Nanobody substitutions against a Naegleria nucleoplasmin-like domain

A loop valine, which offers both its backbone and its side chain to the starting nanobody, marks this site on a nucleoplasmin-like domain-containing protein from Naegleria. All structures and effects described here are computed, and none has been confirmed by experiment.

Target sequence: MSTQLHLFVKELPASEEDPAKIFIKSLNSTSSEFELVFEDSTGEVDKELVLDLPLPSIARAHKIELKLVLPEVGFEKVFTFNLTDDGVYVLLDGTEGLKYKQQKTSF

Starting nanobody: QVQLVESGGGLVQAGASLRLSCAASGSFSGVYIKAIGWYRQAPGKQRELVAAINLVDRTTNYADSVKGRFTISRDRAKNMVYLQMNSLKPEDTAVYYCNFEYFYDGVYYESWGQGTQVTVSS

This is the structural model for those sequences.
């Protein structure tokens, strides 16, 4: 069983030496590791990623961890959000300081 | 949240070199660093920019009076910022300050060190 994460990425600071990276970890009992799902070395990407996220067969765990690593600006943070049956929409906008938004509908 | 400590100042003769260091410490979780810089203040003068790195656009800016003589650099792994000062002149005599410009939780902040004295004798 899975649900979709729609991840909008806008101009995250990055270079070839220090790429921007996004990792996802499911908080279910079958996976405990962050997995790389996005990497950019240009700082110029503006796009939507659609990711299938696993749901536990016993639906008590509703949380996904997203780790954002922006080495160019020394930033690292783990964001936690709840899964929904309708999907989850997340914005990561690095244009001037980081903007993070989470909602149930598209941006 | 970010604390800065400068070191490496001292008394030197004109023409000498010094390397200033700025150690950054504290919690960096959720800290988005925009710029890192060195400023100086001579007696009776306003604080002025010496050198800065803008981490967002990867540009480096120097005051005209130090171009070609001073180099700003950083060691990300050690959380260190450096100012290499070559061909020092008496007019470089000042207290030198390290500065970080950053965002935390969407709010803009600056951190300053306490300063390190550089004195250049003729």
């Amino acid at each position: 069983m899975s649900t979709q994460l729609h991840l909008f990425v806008k101009e995250l600071p990055a270079s070839e030496e220090d790429p921007a990276k996004i990792f996802i970890k499911s908080l279910n009992s079958t996976s405990s590791e962050f997995e790389l799902v996005f990497e950019d070395s240009t700082g110029e990407v503006d796009k939507e990623l659609v990711l299938d996220l696993p749901l536990p067969s016993i639906a008590r765990a509703h949380k996904i961890e997203l780790k954002l690593v922006l080495p160019e600006v020394g930033f690292e943070k783990v964001f936690t959000f709840n899964l929904t049956d309708d999907g989850v929409y997340v914005l990561l906008d690095g244009t001037e300081g980081l903007k993070y938004k989470q909602q149930k509908t598209s941006f | 949240q970010v604390q800065l400590v400068e070191s490496g100042g001292g008394l030197v003769q004109a023409g000498a070199s010094l390397r200033l260091s700025c150690a950054a410490s504290g919690s960096f979780s959720g800290v988005y660093i925009k710029a890192i810089g060195w400023y100086r203040q001579a007696p009776g003068k306003q604080r002025e920019l010496v050198a800065a790195i803008n981490l967002v656009d990867r540009t480096t800016n120097y005051a005209d009076s130090v171009k070609g003589r001073f180099t700003i650099s950083r060691d990300r792994a050690k959380n260190m910022v450096y100012l290499q000062m070559n061909s020092l002149k008496p007019e470089d005599t000042a207290v030198y300050y390290c500065n970080f410009e950053y965002f935390y939780d969407g709010v803009y902040y600056e951190s300053w060190g306490q300063g390190t004295q550089v004195t250049v004798s003729s």

Numbering runs sequentially along each chain, without an antibody scheme. The valine is the target's Val73. Together with Pro13, Leu70, Phe75 and Gly97, it forms a largely nonpolar patch against which the binder's Tyr32 packs. Acidic residues border the patch: the target's Glu72, Asp18 and Glu96 start out paired with the binder's Arg58, Arg76 and Lys34, respectively. Each trial is made on, and compared with, the best design so far, called the working design.

1. I33L changes a CDR1 residue whose backbone hydrogen-bonds to the backbone of the target's Val73. Predicted binding is reduced, and the substitution is dropped. The variant cannot be placed on the target with confidence. Leucine has the same backbone groups, so any effect is presumably indirect, perhaps through the shape of the loop.

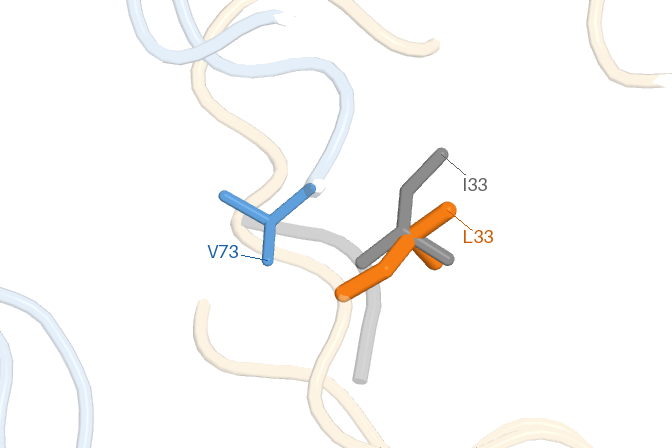
I33L beside the target's Val73, with the old side chain in gray, the new one in orange and the target in blue. These views use one predicted model apiece and draw its polar contacts as dashes; the description keeps to bonds found in a majority of the models.

2. F103Y adds a hydroxyl to a CDR3 ring that lies against the target's Glu96 and Gly97. The substitution is predicted to stabilize the complex and enters the working design. Tyr103 packs against the same residues, with no new hydrogen bond evident. A ring with a polar tip may suit this acidic edge of the site, though the contacts alone do not explain the gain.

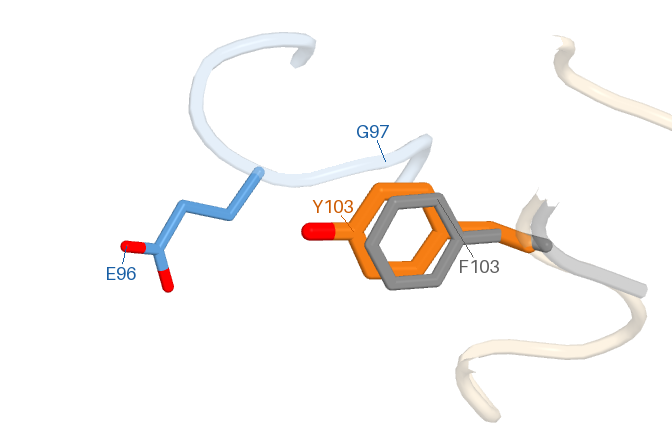
F103Y with the target's Glu96 and Gly97.

3. I33W puts a large indole on the residue that pairs its backbone with the target's Val73. The calculation strongly disfavors it, and Ile33 stays. No reliable pose emerges, so there are no contacts to explain the loss. It tells us only that tryptophan fares poorly with the rest of the binder as it stands.

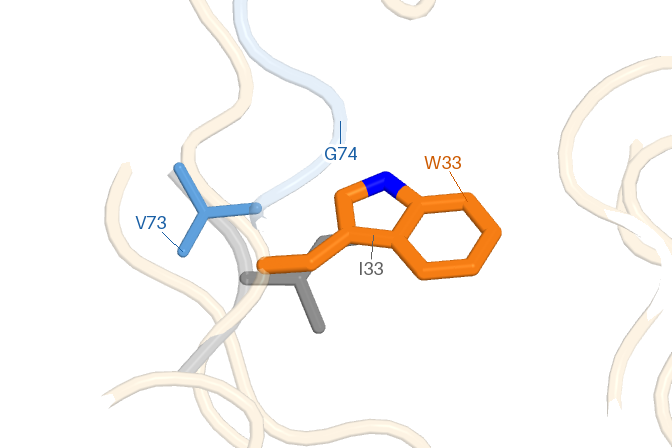
I33W near the target's Val73 and Gly74.

4. I36K places a positive charge at a CDR1 position that has no lasting contact with the target. The complex is predicted to be destabilized, and the working design is kept. The binding mode becomes uncertain, and with no direct contact to lose, the cause is unclear.

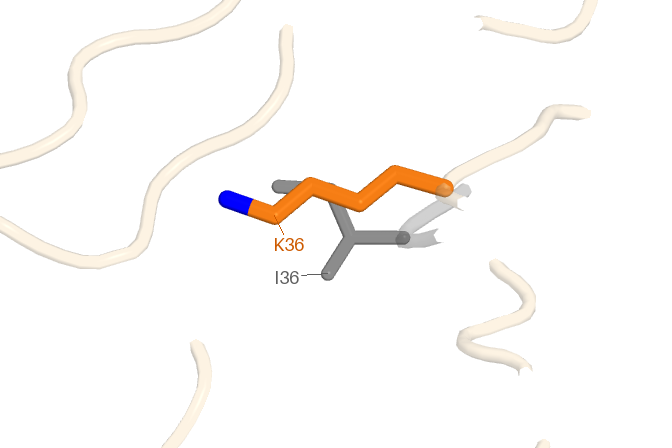
I36K, with no target residue close enough to be drawn.

5. Y32T/I33V/L55V shortens three side chains. Tyr32 covers the target's Pro13, Leu70, Val73, Phe75 and Gly97 and hydrogen-bonds to the Gly94 backbone; Ile33 pairs with the Val73 backbone; and Leu55, in CDR2, rests on Val73. Predicted binding is greatly reduced, and the set is discarded. No dependable pose remains. Threonine could hardly cover the surface that the tyrosine ring does, but the three effects cannot be separated.

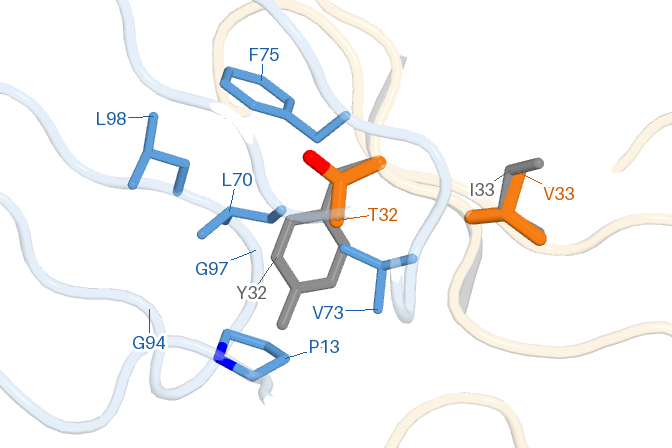
Y32T and I33V laid onto the earlier design's pose, with the target's Pro13, Leu70, Val73, Phe75, Gly94, Gly97 and Leu98.

6. Y103D replaces the ring lying on the target's Glu96 and Gly97 with a short acid. This is predicted to destabilize the complex severely, so Tyr103 is retained. The variant has no trustworthy pose. Aspartate probably gives up the flat packing surface that phenylalanine and tyrosine share, while bringing a negative charge close to Glu96.

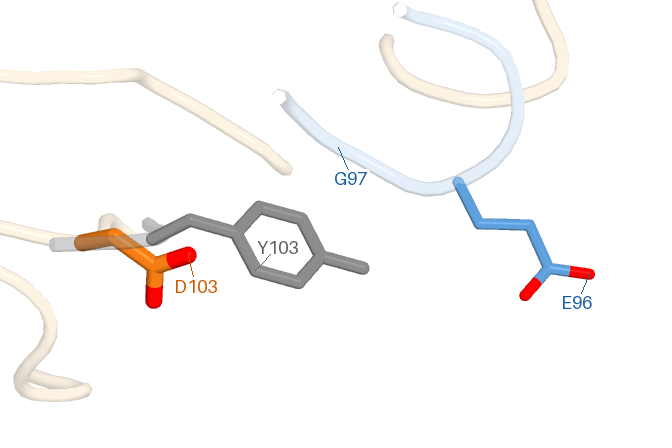
Y103D with the target's Glu96 and Gly97.

7. S29G/G30I/L55F alters Ser29, which grazes the target's Glu76; Gly30, which starts out backbone-bonded to that glutamate; and Leu55, which sits on Val73. The combination is heavily disfavored by the calculation and is set aside. Its placement is unresolved. Moving a glycine along CDR1 could change the loop's preferred shape, and phenylalanine could crowd Val73, but neither idea is tested separately here.

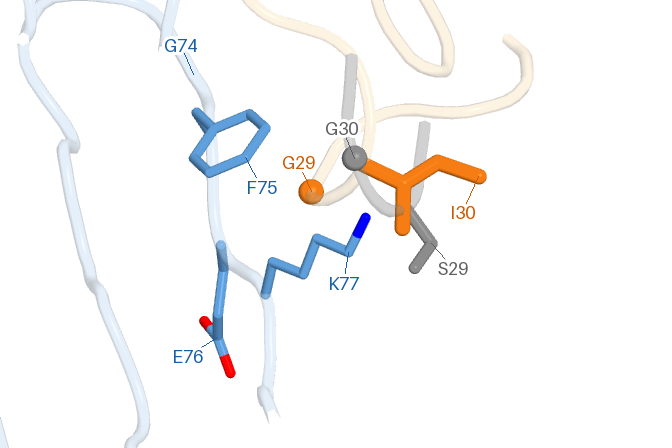
G30I and S29G near the target's Gly74, Phe75, Glu76 and Lys77.

8. Y32A/L55Y/R58Y removes the ring from the nonpolar patch and adds two to CDR2, where Leu55 touches the target's Val73 and Arg58 now leans on Ser15. Predicted binding falls sharply, and none of the three is kept. The calculation settles on no clear pose. Losing Tyr32 is a plausible cause, although both variants that replace it also change Leu55.

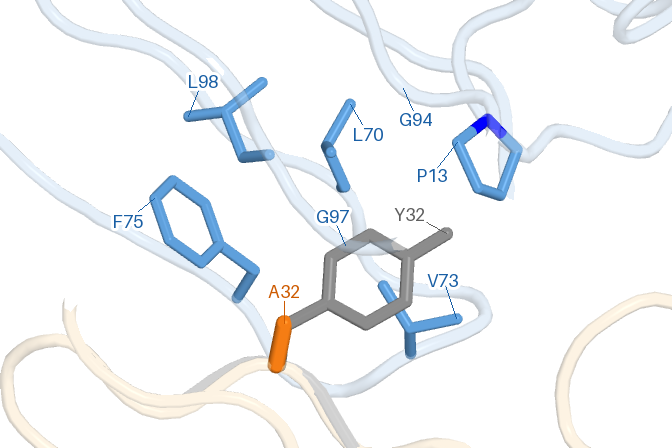
Y32A laid onto the earlier design's pose, with the target's Pro13, Leu70, Val73, Phe75, Gly94, Gly97 and Leu98.

9. L55V, on its own, trims a carbon from the side chain resting on the target's Val73. The predicted destabilization is large, and Leu55 stays. Again the nanobody cannot be positioned reliably. Valine is shorter and branches closer to the backbone, so it may fail to reach Val73 or to support CDR2. Because this substitution suffices for a large loss, the result of trial 5 cannot be pinned on Tyr32.

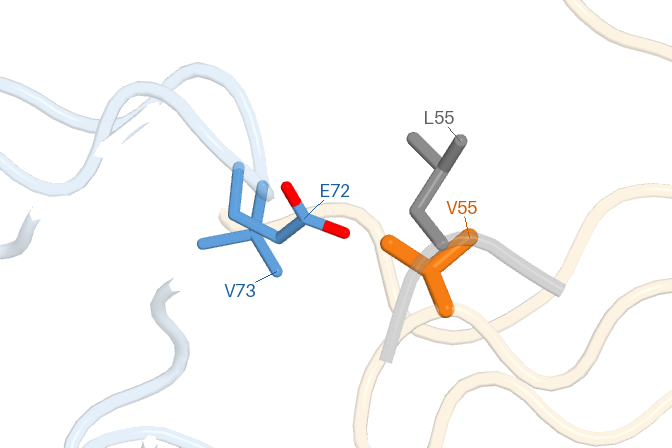
L55V near the target's Glu72 and Val73.

10. S29G, also alone, removes a side chain that only brushes the target's Glu76. The calculation disfavors it by a wide margin, leaving Ser29 in place. No convincing pose is found. So faint a contact hardly explains the loss; a second glycine next to Gly30 may leave CDR1 too flexible. This substitution could by itself account for trial 7.

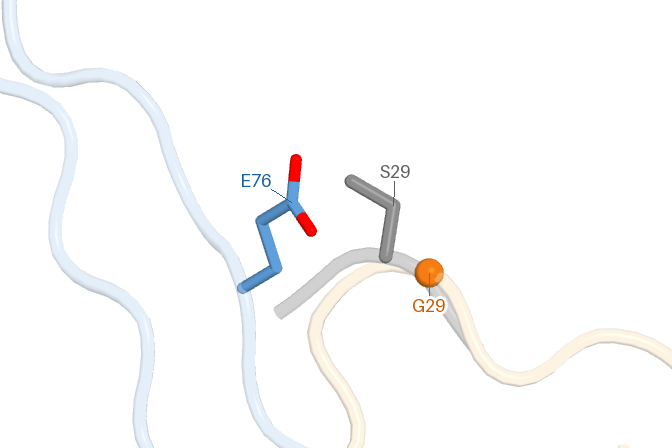
S29G beside the target's Glu76.

11. I33W/V56I/D57R combines a change at the residue backbone-paired with the target's Val73 and two in CDR2, where Val56 skims Val73 and Asp57 has no steady partner. Predicted binding is improved, and all three are carried forward. Trp33 keeps the backbone hydrogen bond and also packs on Val73, while Ile56 reaches Pro13. Elsewhere, the binder's Tyr32 gains packing on Gly94, and Arg58 hydrogen-bonds to the backbones of the target's Ala14 and Thr42. Arg57 makes no steady contact, though its charge may suit an acidic target. The credit belongs to the set, and the contrast with trial 3 suggests that tryptophan needs one or both CDR2 changes.

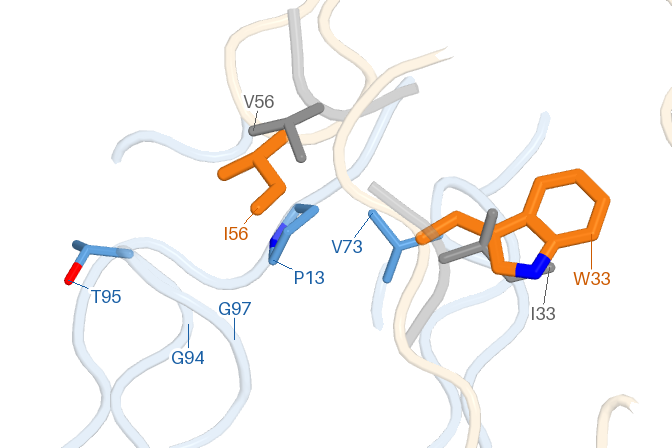
V56I and I33W with the target's Pro13, Val73, Gly94, Thr95 and Gly97.

12. V31I lengthens a CDR1 side chain in only glancing contact with the target's Val73, Gly74 and Phe75. Predicted binding is essentially unchanged, and the working design keeps Val31. Isoleucine makes the same faint contacts, so the extra carbon apparently finds nothing to pack against.

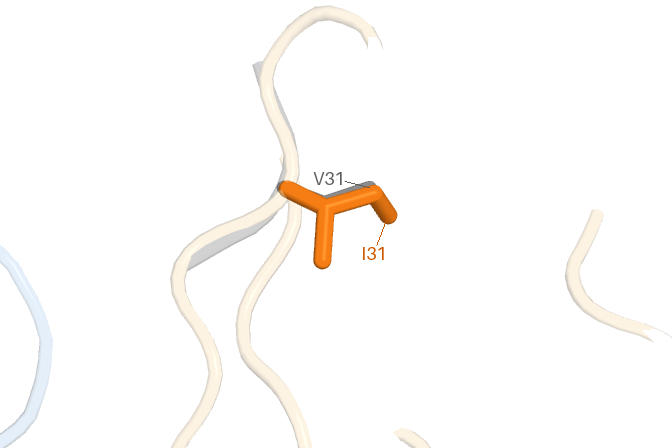
V31I, with no target residue near enough to be shown.

13. I36K is tried in the current working design, where Ile36 still has no lasting target contact. It is favored by the calculation and adopted. Lys36 has no steady partner either, and the binder's Arg76 loses its packing on the target's Pro71, so the contacts do not account for the gain. Since the same substitution was disfavored in trial 4, its effect seems to depend on the residues introduced in trial 11.

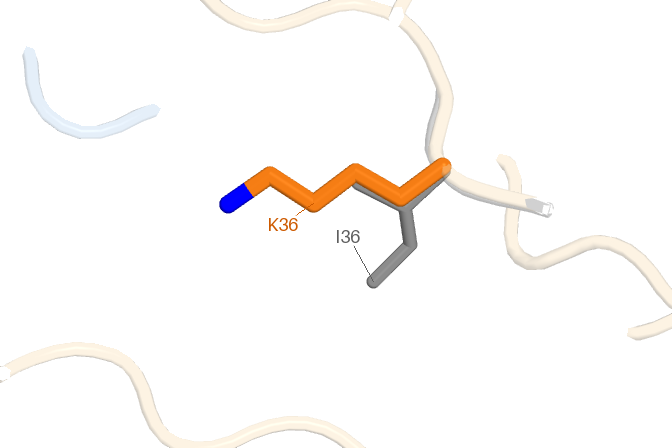
I36K, with no target residue within drawing range.

14. W33I/K36I/I56V restores three starting residues, replacing Trp33 on the target's Val73, Ile56 on Pro13, and the unpartnered Lys36. The complex is predicted to be much less stable, and the reversions are rejected. The pose is no longer well defined. This variant is simply the trial 2 design plus D57R, so the arginine alone appears insufficient to sustain the improved interface.

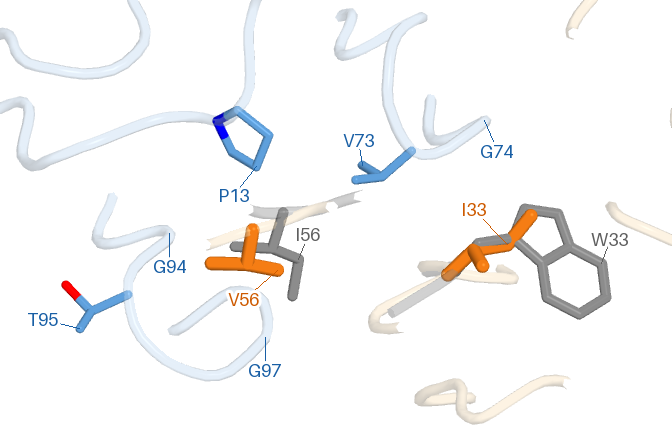
I56V and W33I with the target's Pro13, Val73, Gly74, Gly94, Thr95 and Gly97.

15. G30V/I56S/Y103D touches all three CDRs. Gly30 by now only grazes the target's Phe75, Ile56 packs on Pro13, and Tyr103 lies on Glu96 and Gly97. A steep reduction in predicted binding follows, and the working design stands. No credible pose is obtained. Y103D was already very costly in trial 6, and serine probably sacrifices the nonpolar contact with Pro13, but their shares are unknown.

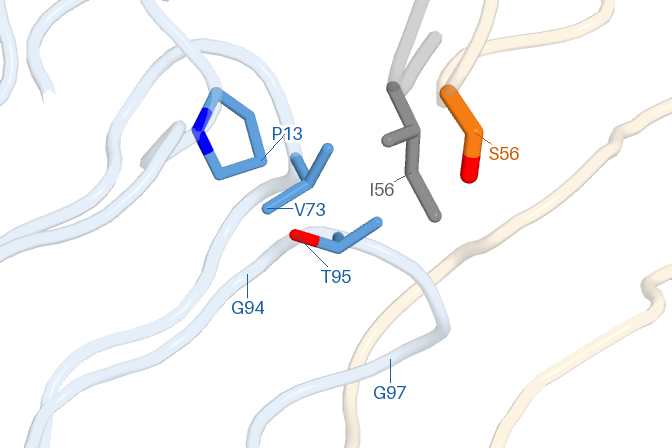
I56S with the target's Pro13, Val73, Gly94, Thr95 and Gly97.

16. I56V takes a single carbon from the side chain on the target's Pro13. This is predicted to destabilize the complex, so Ile56 remains. Valine still reaches Pro13, but the binder's Tyr32 loses the packing on Gly94 that it gained in trial 11. This isolates a contribution from Ile56, and suggests that its extra bulk helps seat the tyrosine.

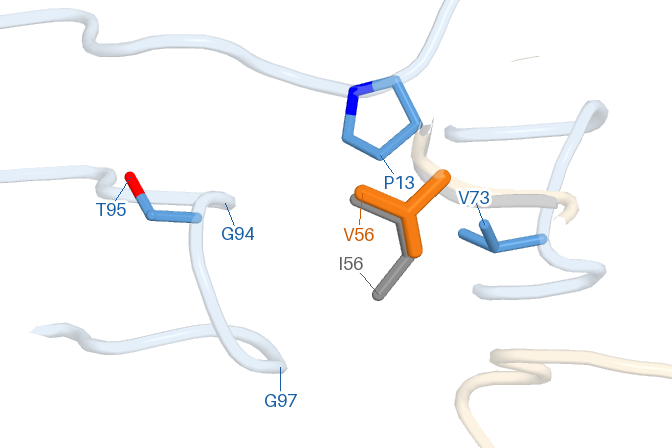
I56V with the target's Pro13, Val73, Gly94, Thr95 and Gly97.

17. G30W installs the largest side chain where glycine lightly touches the target's Phase-strand residue Phe75. The calculation disfavors the substitution, and it is not taken up. Trp30 does pack against the target's Glu76 and Lys77, so added contact need not mean a better design. The loop may pay more for losing glycine's backbone freedom than it recovers on these charged residues.

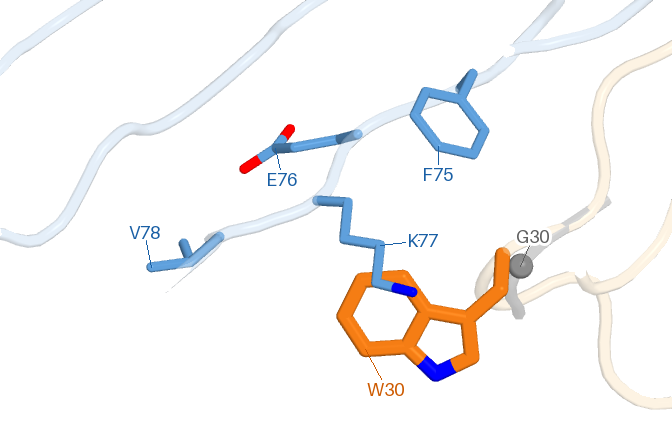
G30W with the target's Phe75, Glu76, Lys77 and Val78.

18. G30R puts a long, positive side chain at the same position beside the target's Phe75. Predicted binding is reduced, and Gly30 is kept. Arg30 merely skims Phe75 and forms no salt bridge. The binder's Arg76 gains one with the target's Glu17, while Arg58 loses its packing on Ser15. With two such different side chains both disfavored, a backbone preference for glycine is a reasonable inference.

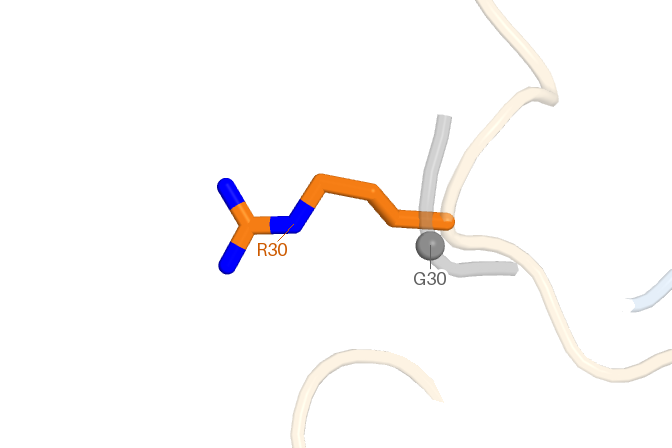
G30R, with no target residue close enough to appear.

19. R58S shortens a CDR2 arginine that hydrogen-bonds to the backbones of the target's Ala14 and Thr42 and packs on Ala14, Ser15 and Glu72. The calculation shows no clear preference, and Arg58 stays. Serine retains only slight contact with Ala14 and Glu72. The arginine's interactions may therefore be worth little on balance, perhaps because they barely repay the cost of ordering and desolvating a long, charged side chain.

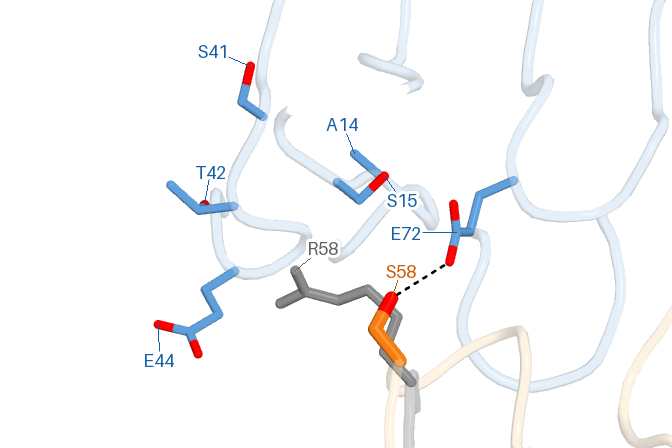
R58S with the target's Ala14, Ser15, Ser41, Thr42, Glu44 and Glu72.

The best design is the one reached in trial 13, carrying I33W/I36K/V56I/D57R/F103Y. Its predicted binding is far better than that of the starting nanobody, and its interface is modelled with confidence.

Final nanobody: QVQLVESGGGLVQAGASLRLSCAASGSFSGVYWKAKGWYRQAPGKQRELVAAINLIRRTTNYADSVKGRFTISRDRAKNMVYLQMNSLKPEDTAVYYCNFEYYYDGVYYESWGQGTQVTVSS

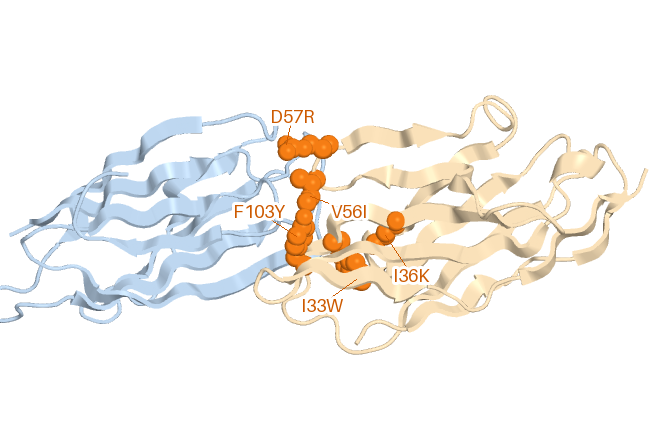
The whole final complex, with the target in pale blue, the binder in pale orange and the side chains that differ from the start as orange spheres.

The predictions favor a binder that covers the nonpolar patch around the target's Val73 and Pro13. Tyr32 is central in the modelled interface, spanning the patch and hydrogen-bonding to the Gly94 backbone, though it is never substituted alone. Position 33 pairs its backbone with Val73, and tryptophan adds packing there, but is favored only alongside the CDR2 changes. Isoleucine is preferred to valine at position 56, against Pro13. Position 103 calls for an aromatic ring over Glu96 and Gly97, preferably tyrosine.

At the acidic rim, the binder's framework Arg74 forms a modelled salt bridge with the target's Glu72, and Arg76 with Asp18 and Glu72, although neither is varied. Arg57 and Lys36 belong to the favored design without steady target contacts, and Lys36 helps only in the later background. Positions 31 and 58 tolerate the single substitutions tried.

The calculations argue against an acid at position 103, valine in place of Leu55, glycine in place of Ser29, and large side chains in place of Gly30. They also favor judging residues in combination, since both I33W and I36K go from disfavored to part of the best design as the rest of the binder changes.